# Mutational analysis of a minibinder against an archaeal PIN-family protein

The target was a putative PIN-family toxin component of a toxin-antitoxin system from a Candidatus Bathyarchaeota archaeon, and the sequence used may represent one domain of the protein. Its binding site combined largely hydrophobic helical surfaces with neighbouring loops.

Target sequence: MKPRLVVDTNVLLSGIFFEKGNEAQVLKLVLEDRVGLLASLETLEELRETLARPKFHLSPPMSLAMFQAILGKCEVVLNTTEAEIRCRDKDDQKFLDCAHTGRADYLVTGDPDLLDMRQVGRTRILRAAELIRELKENGTRKRSDQGSLPKLKPSVREKHDRFD

Starting minibinder of 71 residues: MSPEDALKLIRLWFRLASEEGLSLEEFGDRMKGEDPELIRSFRRFALENGMSPEDFAEFVRMQFGVDVPVN

Here is the predicted structure of the unmutated complex.
Amino acid sequence: MKPRLVVDTNVLLSGIFFEKGNEAQVLKLVLEDRVGLLASLETLEELRETLARPKFHLSPPMSLAMFQAILGKCEVVLNTTEAEIRCRDKDDQKFLDCAHTGRADYLVTGDPDLLDMRQVGRTRILRAAELIRELKENGTRKRSDQGSLPKLKPSVREKHDRFD
Amino acid sequence: MSPEDALKLIRLWFRLASEEGLSLEEFGDRMKGEDPELIRSFRRFALENGMSPEDFAEFVRMQFGVDVPVN
Repeated sequence: MKPRLVVDTNVLLSGIFFEKGNEAQVLKLVLEDRVGLLASLETLEELRETLARPKFHLSPPMSLAMFQAILGKCEVVLNTTEAEIRCRDKDDQKFLDCAHTGRADYLVTGDPDLLDMRQVGRTRILRAAELIRELKENGTRKRSDQGSLPKLKPSVREKHDRFD
Repeated sequence: MSPEDALKLIRLWFRLASEEGLSLEEFGDRMKGEDPELIRSFRRFALENGMSPEDFAEFVRMQFGVDVPVN
């Protein structure tokens, strides 16, 4: 069964601009339809606005082309409802709400505030690296997986600011 | 041009700008000014990395607003 992800905006942007790394692998899986990408109107609007920011230097037609490529892979979640647990960062709540309403398996992010929550409802919150590792293990050891999810280790808090 | 090819060209642009010691703004200004040495270097870099001349020309037009020869 194909995993269904909510992916935060910075992970998607990192995947677009940096070929090396787990974020690029997540984006590759999305484009190859190996995972489902969930998005809401709110998360899509953030993606569109962020791709258009001057610091990324994309022309308007290039920014639109990238947005349309990702939008074309999205399952759009409508009428989002607030997740049962609120994130401290108001700007990140939209990803939790999208994951809650869409019944996502994973929320992929580098944001320490989201990562510190570990799991909300059925949605596990993890870094791109951890997602890639989990998908490889599930693909090779599917019949031995008894439904327990590995506990994520605490990580050093880091900002996702790779774009200056 | 496919989304995958657009991604590759964006990444090649960023990589070449870094290797040349240019900010993306400086790179863009020189491309818009049709600097023949930079255009030739970027084209060579793109073709060496598997991009077609048609995709390169389309990218340069879309990103920098410049028409370059396909051949």

One part of the site ran from target Gly15 to Glu19, together with Leu27 and Leu31, while another lay between Lys55 and Ala69. The binder met them mainly with helices 1 and 4. In each round, mutations were made in the best design so far and judged against it. All structures and effects on binding were computed, so they are plausible estimates rather than measurements.

## Round 1: Leu7→Pro and Arg11→Gln

Here Leu7→Pro and Arg11→Gln, both in binder helix 1, were examined. Predicted binding was essentially unaffected, and the starting design was retained. Leu7 had rested against target Ile16, Leu27 and Met66, and the smaller proline no longer reached Ile16. Gln11 preserved the arginine's hydrogen bonds to the backbone of target Gly15 and Ile16 and its contact with Glu19, while also lying against Ile16, Phe17 and Phe18. A neutral donor therefore seemed able to serve this stretch of backbone.

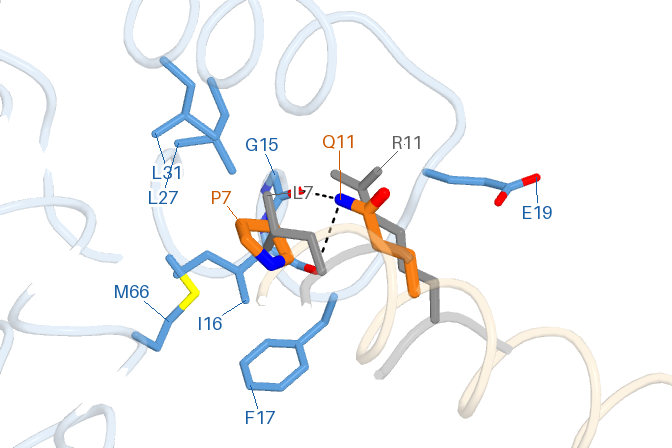
Binder Leu7→Pro and Arg11→Gln near target Gly15, Ile16, Leu27 and Met66, with old side chains in gray, new ones in orange and target residues in blue. Each close-up shows one of several predicted models, with close polar atoms joined by dashes; the text goes by what most predictions agree on, which may be fewer bonds.

## Round 2: Met62→Phe

With Met62→Phe in helix 4, the binder was predicted to underperform the best design so far, and the mutation was dropped. Both residues made a backbone hydrogen bond to target Ser59 and touched target Pro61 and Met62. These unchanged contacts did not explain the loss, although a flexible methionine may fit this surface better than a rigid ring.

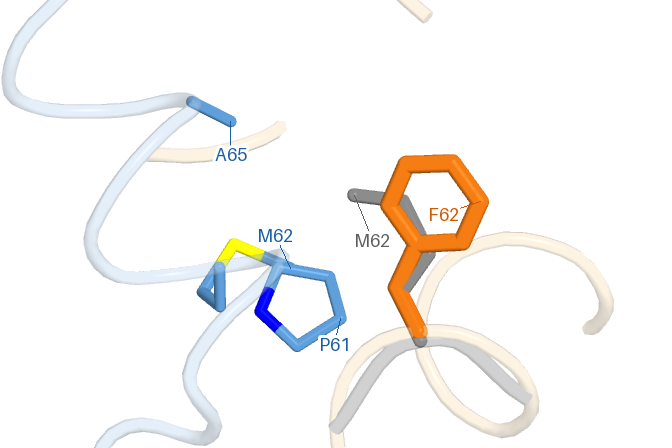
Binder Met62→Phe beside target Pro61, Met62 and Ala65.

## Round 3: Leu24→Phe

For binding to the target, Leu24→Phe in helix 2 was predicted to be detrimental, so leucine stayed. Either side chain leaned on target His57. The larger ring found no additional partner, and the contacts offered no clear cause for the decline.

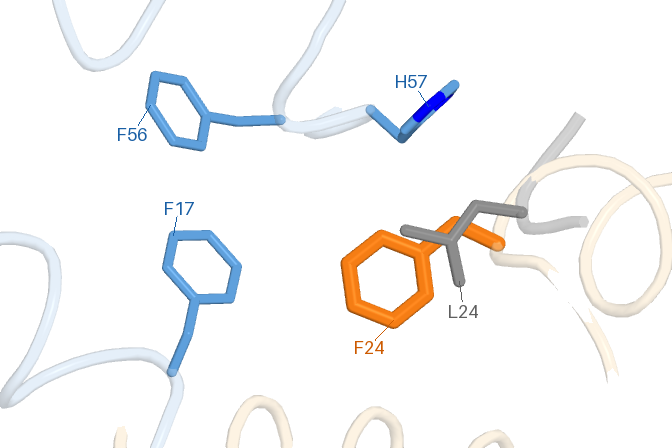
Binder Leu24→Phe with target Phe17, Phe56 and His57.

## Round 4: Ile10→Lys and Arg11→Lys

This round examined Ile10→Lys and Arg11→Lys in helix 1. Predicted binding was greatly diminished, and the pair was discarded. The variant could not be placed reliably on the target. Ile10 had sat among target Phe17, Leu58, Met62 and Met66, where burying a charge would probably be costly. Lysine might also have failed to reproduce the hydrogen bonds from Arg11 to the target backbone, but the effects were not separated.

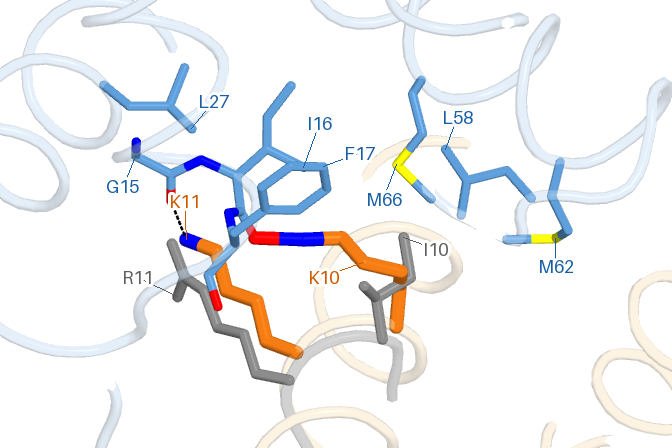
Binder Ile10→Lys and Arg11→Lys with target Gly15, Ile16, Phe17, Leu58, Met62 and Met66.

## Round 5: Arg15→His and Glu25→Leu

With Arg15→His in helix 1 and Glu25→Leu in helix 2, the binder was expected to fall far short of the best design so far, and neither was kept. Its position on the target became uncertain. Arg15 had formed a salt bridge with target Glu19, which a shorter, mostly neutral histidine would be unlikely to maintain. Glu25 had only grazed target His57, although its replacement may also have contributed.

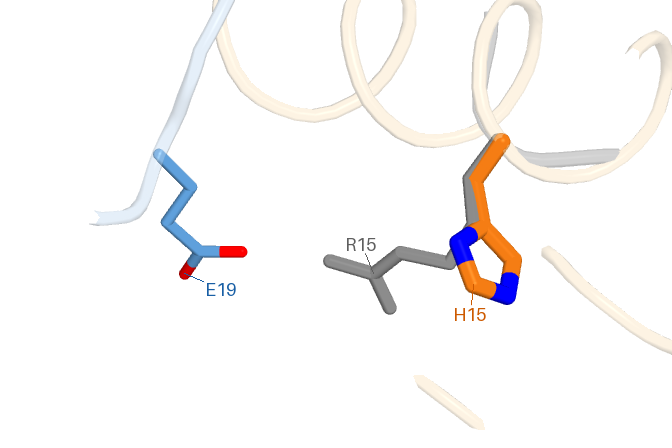
Binder Arg15→His near target Glu19, with the variant laid onto the earlier design's pose.

## Round 6: Ser2→Thr and Ser18→Pro

For predicted binding, the combination of Ser2→Thr in the N-terminal loop and Ser18→Pro in helix 1 was beneficial, and both were carried forward. Neither position contacted the target consistently, before or after. Elsewhere, binder Arg11 gained a contact with target Phe18. A small adjustment of helix 1 was one possible cause, but neither mutation could be credited alone.

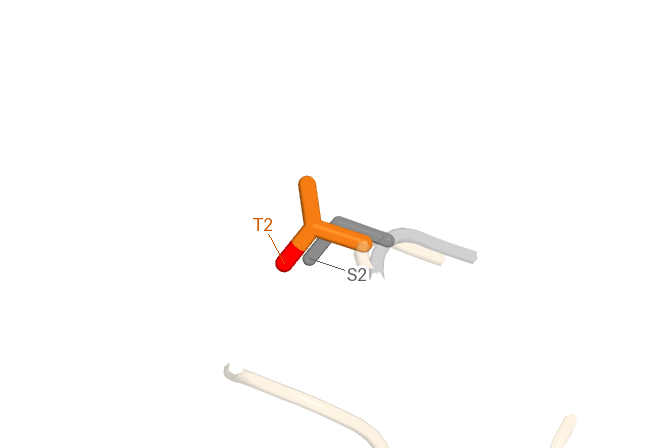
Binder Ser2→Thr, with no target residue close enough to be drawn.

## Round 7: Phe14→Tyr

Here Phe14→Tyr in helix 1 was examined. Computed binding was greatly enhanced, and the variant became the best design so far. Phenylalanine had lain against target Phe17. Tyrosine kept that contact, reached target Phe18 and formed a hydrogen bond to the backbone of target Phe56. The added hydroxyl thus appeared to tie the two parts of the site together without sacrificing aromatic packing.

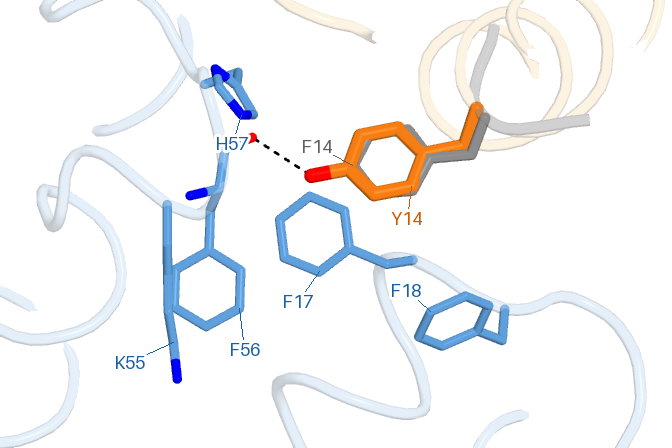
Binder Phe14→Tyr among target Phe17, Phe18, Lys55, Phe56 and His57.

## Round 8: Arg11→His and Gln63→Asn

With Arg11→His in helix 1 and Gln63→Asn in helix 4, the binder was predicted roughly to match the best design so far, which was retained. His11 reproduced the arginine's contacts, including the hydrogen bonds to target Gly15 and Ile16. Gln63 had bonded to the backbone of target His57 and Ser59 and lain along Leu58 and Ser59. The shorter asparagine confined its hydrogen bonding to Ser59 and touched target Met62 instead. Binder Ile10 exchanged target Met62 for Ile16, and binder Trp13 gained target Leu58, so gains and losses may have cancelled.

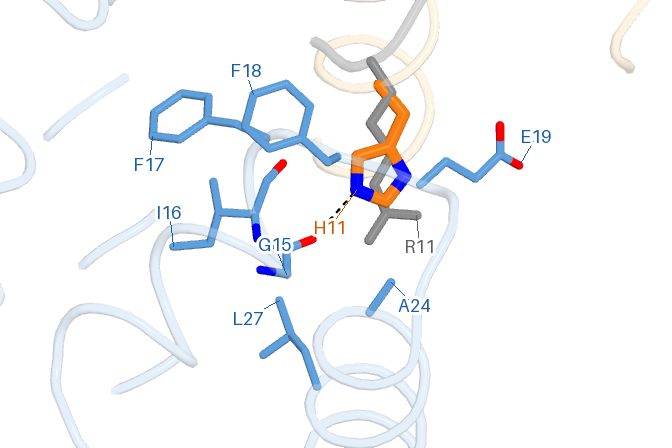
Binder Arg11→His beside target Gly15, Ile16, Phe17, Phe18 and Glu19.

## Round 9: Thr2→Ser and Ala6→Glu

For modelled binding, Thr2→Ser in the N-terminal loop and Ala6→Glu in helix 1 were together neutral, and they were not adopted. Position 2 still had no lasting partner. Ala6 had brushed target Met66, and glutamate only skimmed target Met62, Ala65 and Met66, presumably leaving its charge exposed to solvent.

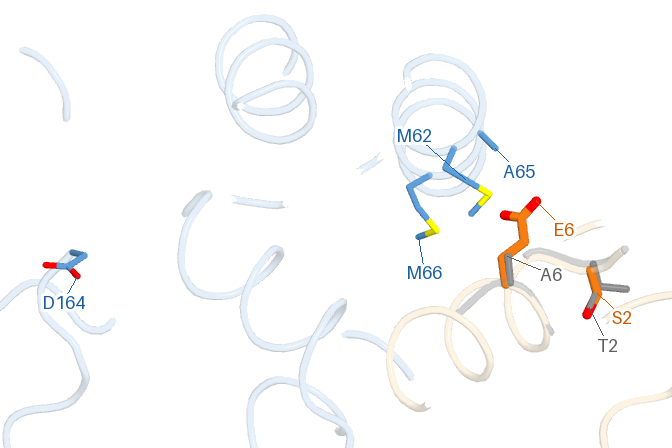
Binder Ala6→Glu and Thr2→Ser with target Met62, Ala65 and Met66.

## Round 10: Arg44→Glu

This round tested Arg44→Glu in helix 3. Predicted binding was essentially unchanged, and arginine was kept. Neither residue engaged the target steadily, which probably explained why even a charge reversal was tolerated.

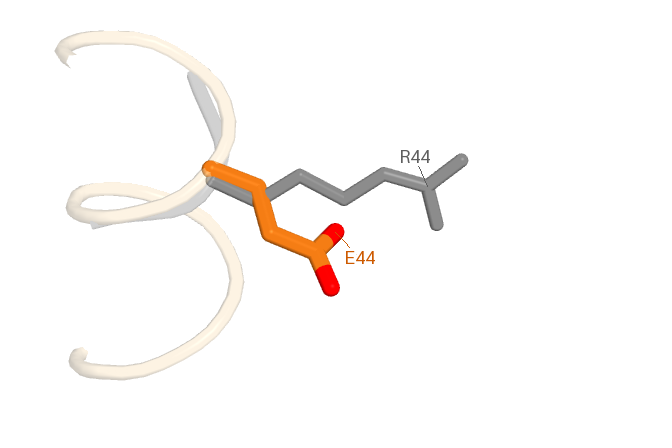
Binder Arg44→Glu, with no target residue near enough to be shown.

## Round 11: Trp13→Leu

With Trp13→Leu in helix 1, the binder was predicted to perform far below the best design so far, and tryptophan was retained. The indole had rested on target His57, whereas leucine held no stable contact. Binder Gln63 also lost its packing against target Ser59. The broad ring probably supplied the reach needed to support this target loop.

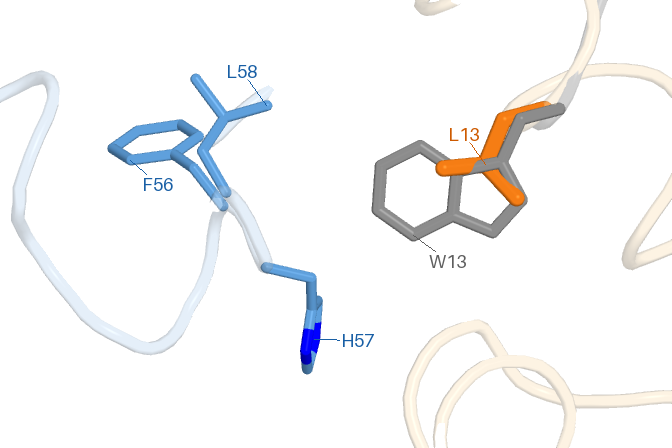
Binder Trp13→Leu near target Phe56, His57 and Leu58.

## Round 12: Leu7→Ile and Arg11→His

For binding to the target, the pairing of Leu7→Ile and Arg11→His in helix 1 was predicted to be beneficial, and both were carried forward. In the preceding design, Leu7 had contacted target Ile16 and Leu27, whereas isoleucine met Ile16 and Met66. His11 kept the hydrogen bonds to the backbone of target Gly15 and Ile16, along with contacts to Phe17, Phe18 and Glu19. Binder Ile10 traded target Leu58 for Ile16. The branching of isoleucine may have improved the hydrophobic fit, but its role was not isolated, since histidine had been paired with another mutation in round 8 as well.

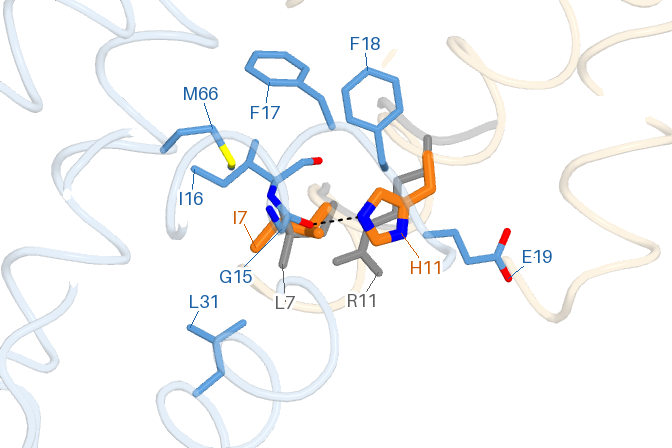
Binder Leu7→Ile and Arg11→His with target Gly15 to Glu19, Leu31 and Met66.

## Round 13: His11→Ser and Tyr14→Phe

Here His11→Ser and Tyr14→Phe in helix 1 were examined. Predicted binding was sharply diminished, and both were rejected. Serine, probably too short to reach the backbone of target Gly15 and Ile16, touched only Glu19. Phe14 kept target Phe17 but lost Phe18 and the hydrogen bond to Phe56, reversing the change of round 7. New contacts from binder Lys8 and Arg15 to target Glu19, and from binder Ile10 to target Leu58, evidently did not compensate.

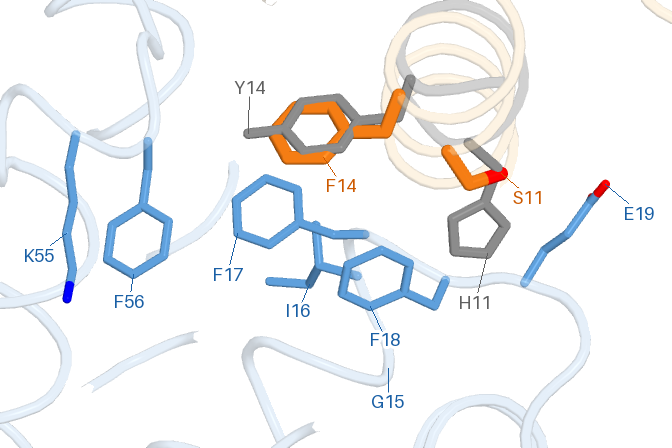
Binder His11→Ser and Tyr14→Phe with target Gly15 to Glu19, Lys55 and Phe56.

## Round 14: Glu4→Asp and His11→Asp

With Glu4→Asp and His11→Asp in helix 1, the binder was expected to trail the best design so far by a wide margin, and the pair was set aside. Position 4 lost only a glancing contact with target Leu31. Asp11 lost the histidine's interactions and brought a negative charge close to target Glu19. Binder Ile10 also parted from target Ile16 and Met66, and binder Tyr14 from target Phe18. Repulsion, together with aspartate's inability to donate side-chain hydrogen bonds, was a plausible cause, though Asp11 was not tested alone.

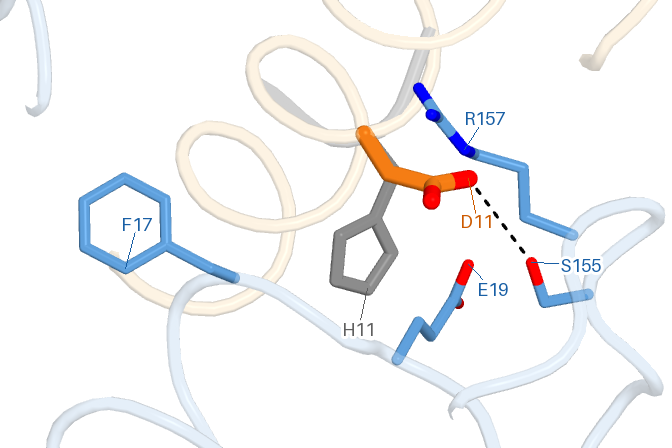
Binder His11→Asp near target Phe17, Glu19, Ser155 and Arg157, with the old binder laid onto the new pose.

## Round 15: Tyr14→Ile and Glu25→Leu

For predicted binding, Tyr14→Ile in helix 1 combined with Glu25→Leu in helix 2 was strongly detrimental, and neither was adopted. No dependable binding arrangement emerged. Isoleucine lacked the ring that had met target Phe17 and Phe18, and the hydroxyl suited to the Phe56 backbone. However, Glu25→Leu had also accompanied the large loss in round 5, so it might have mattered despite its marginal contact with target His57.

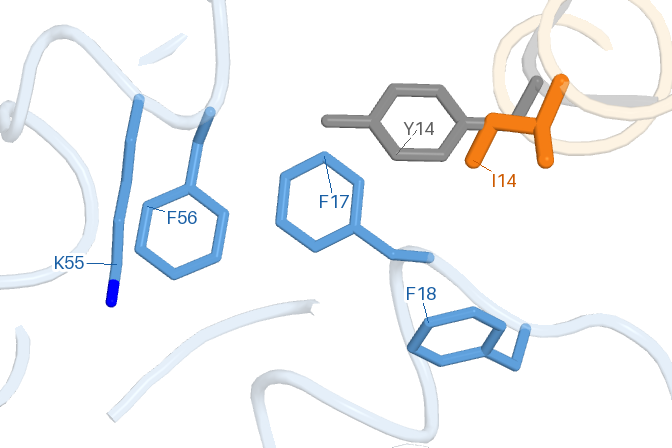
Binder Tyr14→Ile with target Phe17, Phe18, Lys55 and Phe56.

## Round 16: Phe59→Lys and Met62→Tyr

This round examined Phe59→Lys and Met62→Tyr in binder helix 4. Computed binding was greatly reduced, and the mutations were discarded. Lys59 still touched target Met62, but placed a charge beside a hydrophobic residue. Tyr62 retained the backbone hydrogen bond to target Ser59, yet left target Pro61 and Met62 for Ala65. Binder Ile10 shifted from target Met62 to Leu58, while binder Pro3 and Gln63 gained target Leu31 and Met62, respectively. Either mutation may have disturbed the hydrophobic cluster around target Met62.

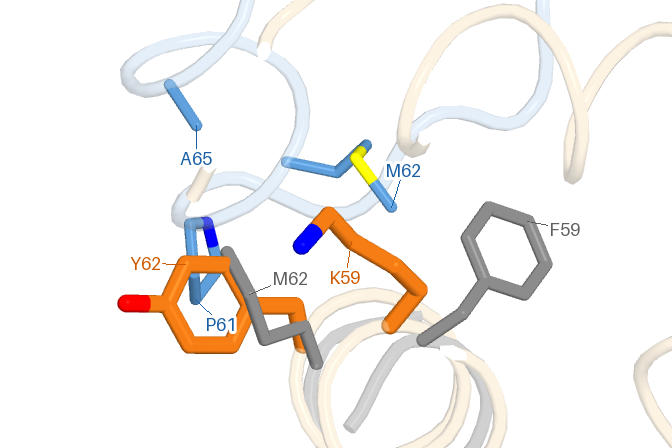
Binder Phe59→Lys and Met62→Tyr beside target Pro61, Met62 and Ala65.

## The final design: Ser2→Thr, Leu7→Ile, Arg11→His, Phe14→Tyr and Ser18→Pro

The best design overall combined the mutations of rounds 6, 7 and 12. It was predicted to bind far better than the starting design, and its interface was modelled with confidence.

Final sequence: MTPEDAIKLIHLWYRLAPEEGLSLEEFGDRMKGEDPELIRSFRRFALENGMSPEDFAEFVRMQFGVDVPVN

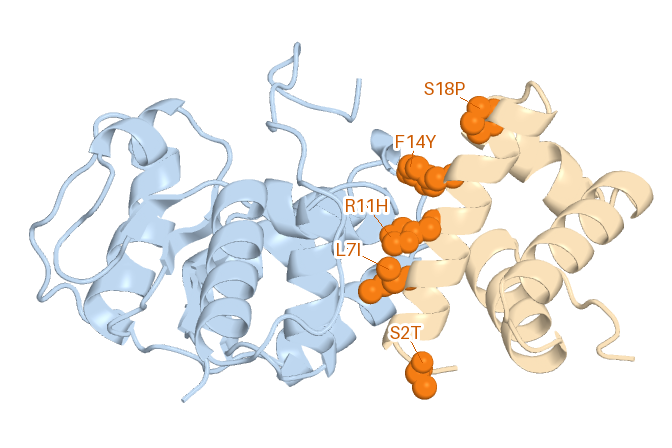
The whole final complex, with the target in pale blue, the binder in pale orange and side chains that differ from the start as orange spheres.

## What the target favored in a binder

The predictions favored a hydrophobic centre flanked by hydrogen bonds to the target backbone. On binder helix 1, Ile7 and Ile10 together covered target Ile16, Phe17, Met62 and Met66. Position 11 suited a donor able to reach the backbone of target Gly15 and Ile16, as histidine, arginine and glutamine all did. The clearest single-residue preferences were for binder Tyr14, linking target Phe17 and Phe18 to Phe56, and binder Trp13, against target His57. Binder Arg15 supplied a countercharge to target Glu19. On helix 4, binder Phe59 and Met62 provided nonpolar cover for target Met62, while binder Gln63 bonded to the backbone of target His57 and Ser59.

The predictions disfavored shrinking binder Trp13 to leucine and placing phenylalanine at binder positions 24 or 62. Less certainly, because the evidence came from paired mutations, they argued against lysine at binder positions 10 or 59, serine, aspartate or lysine at 11, isoleucine at 14, histidine at 15, leucine at 25 and tyrosine at 62.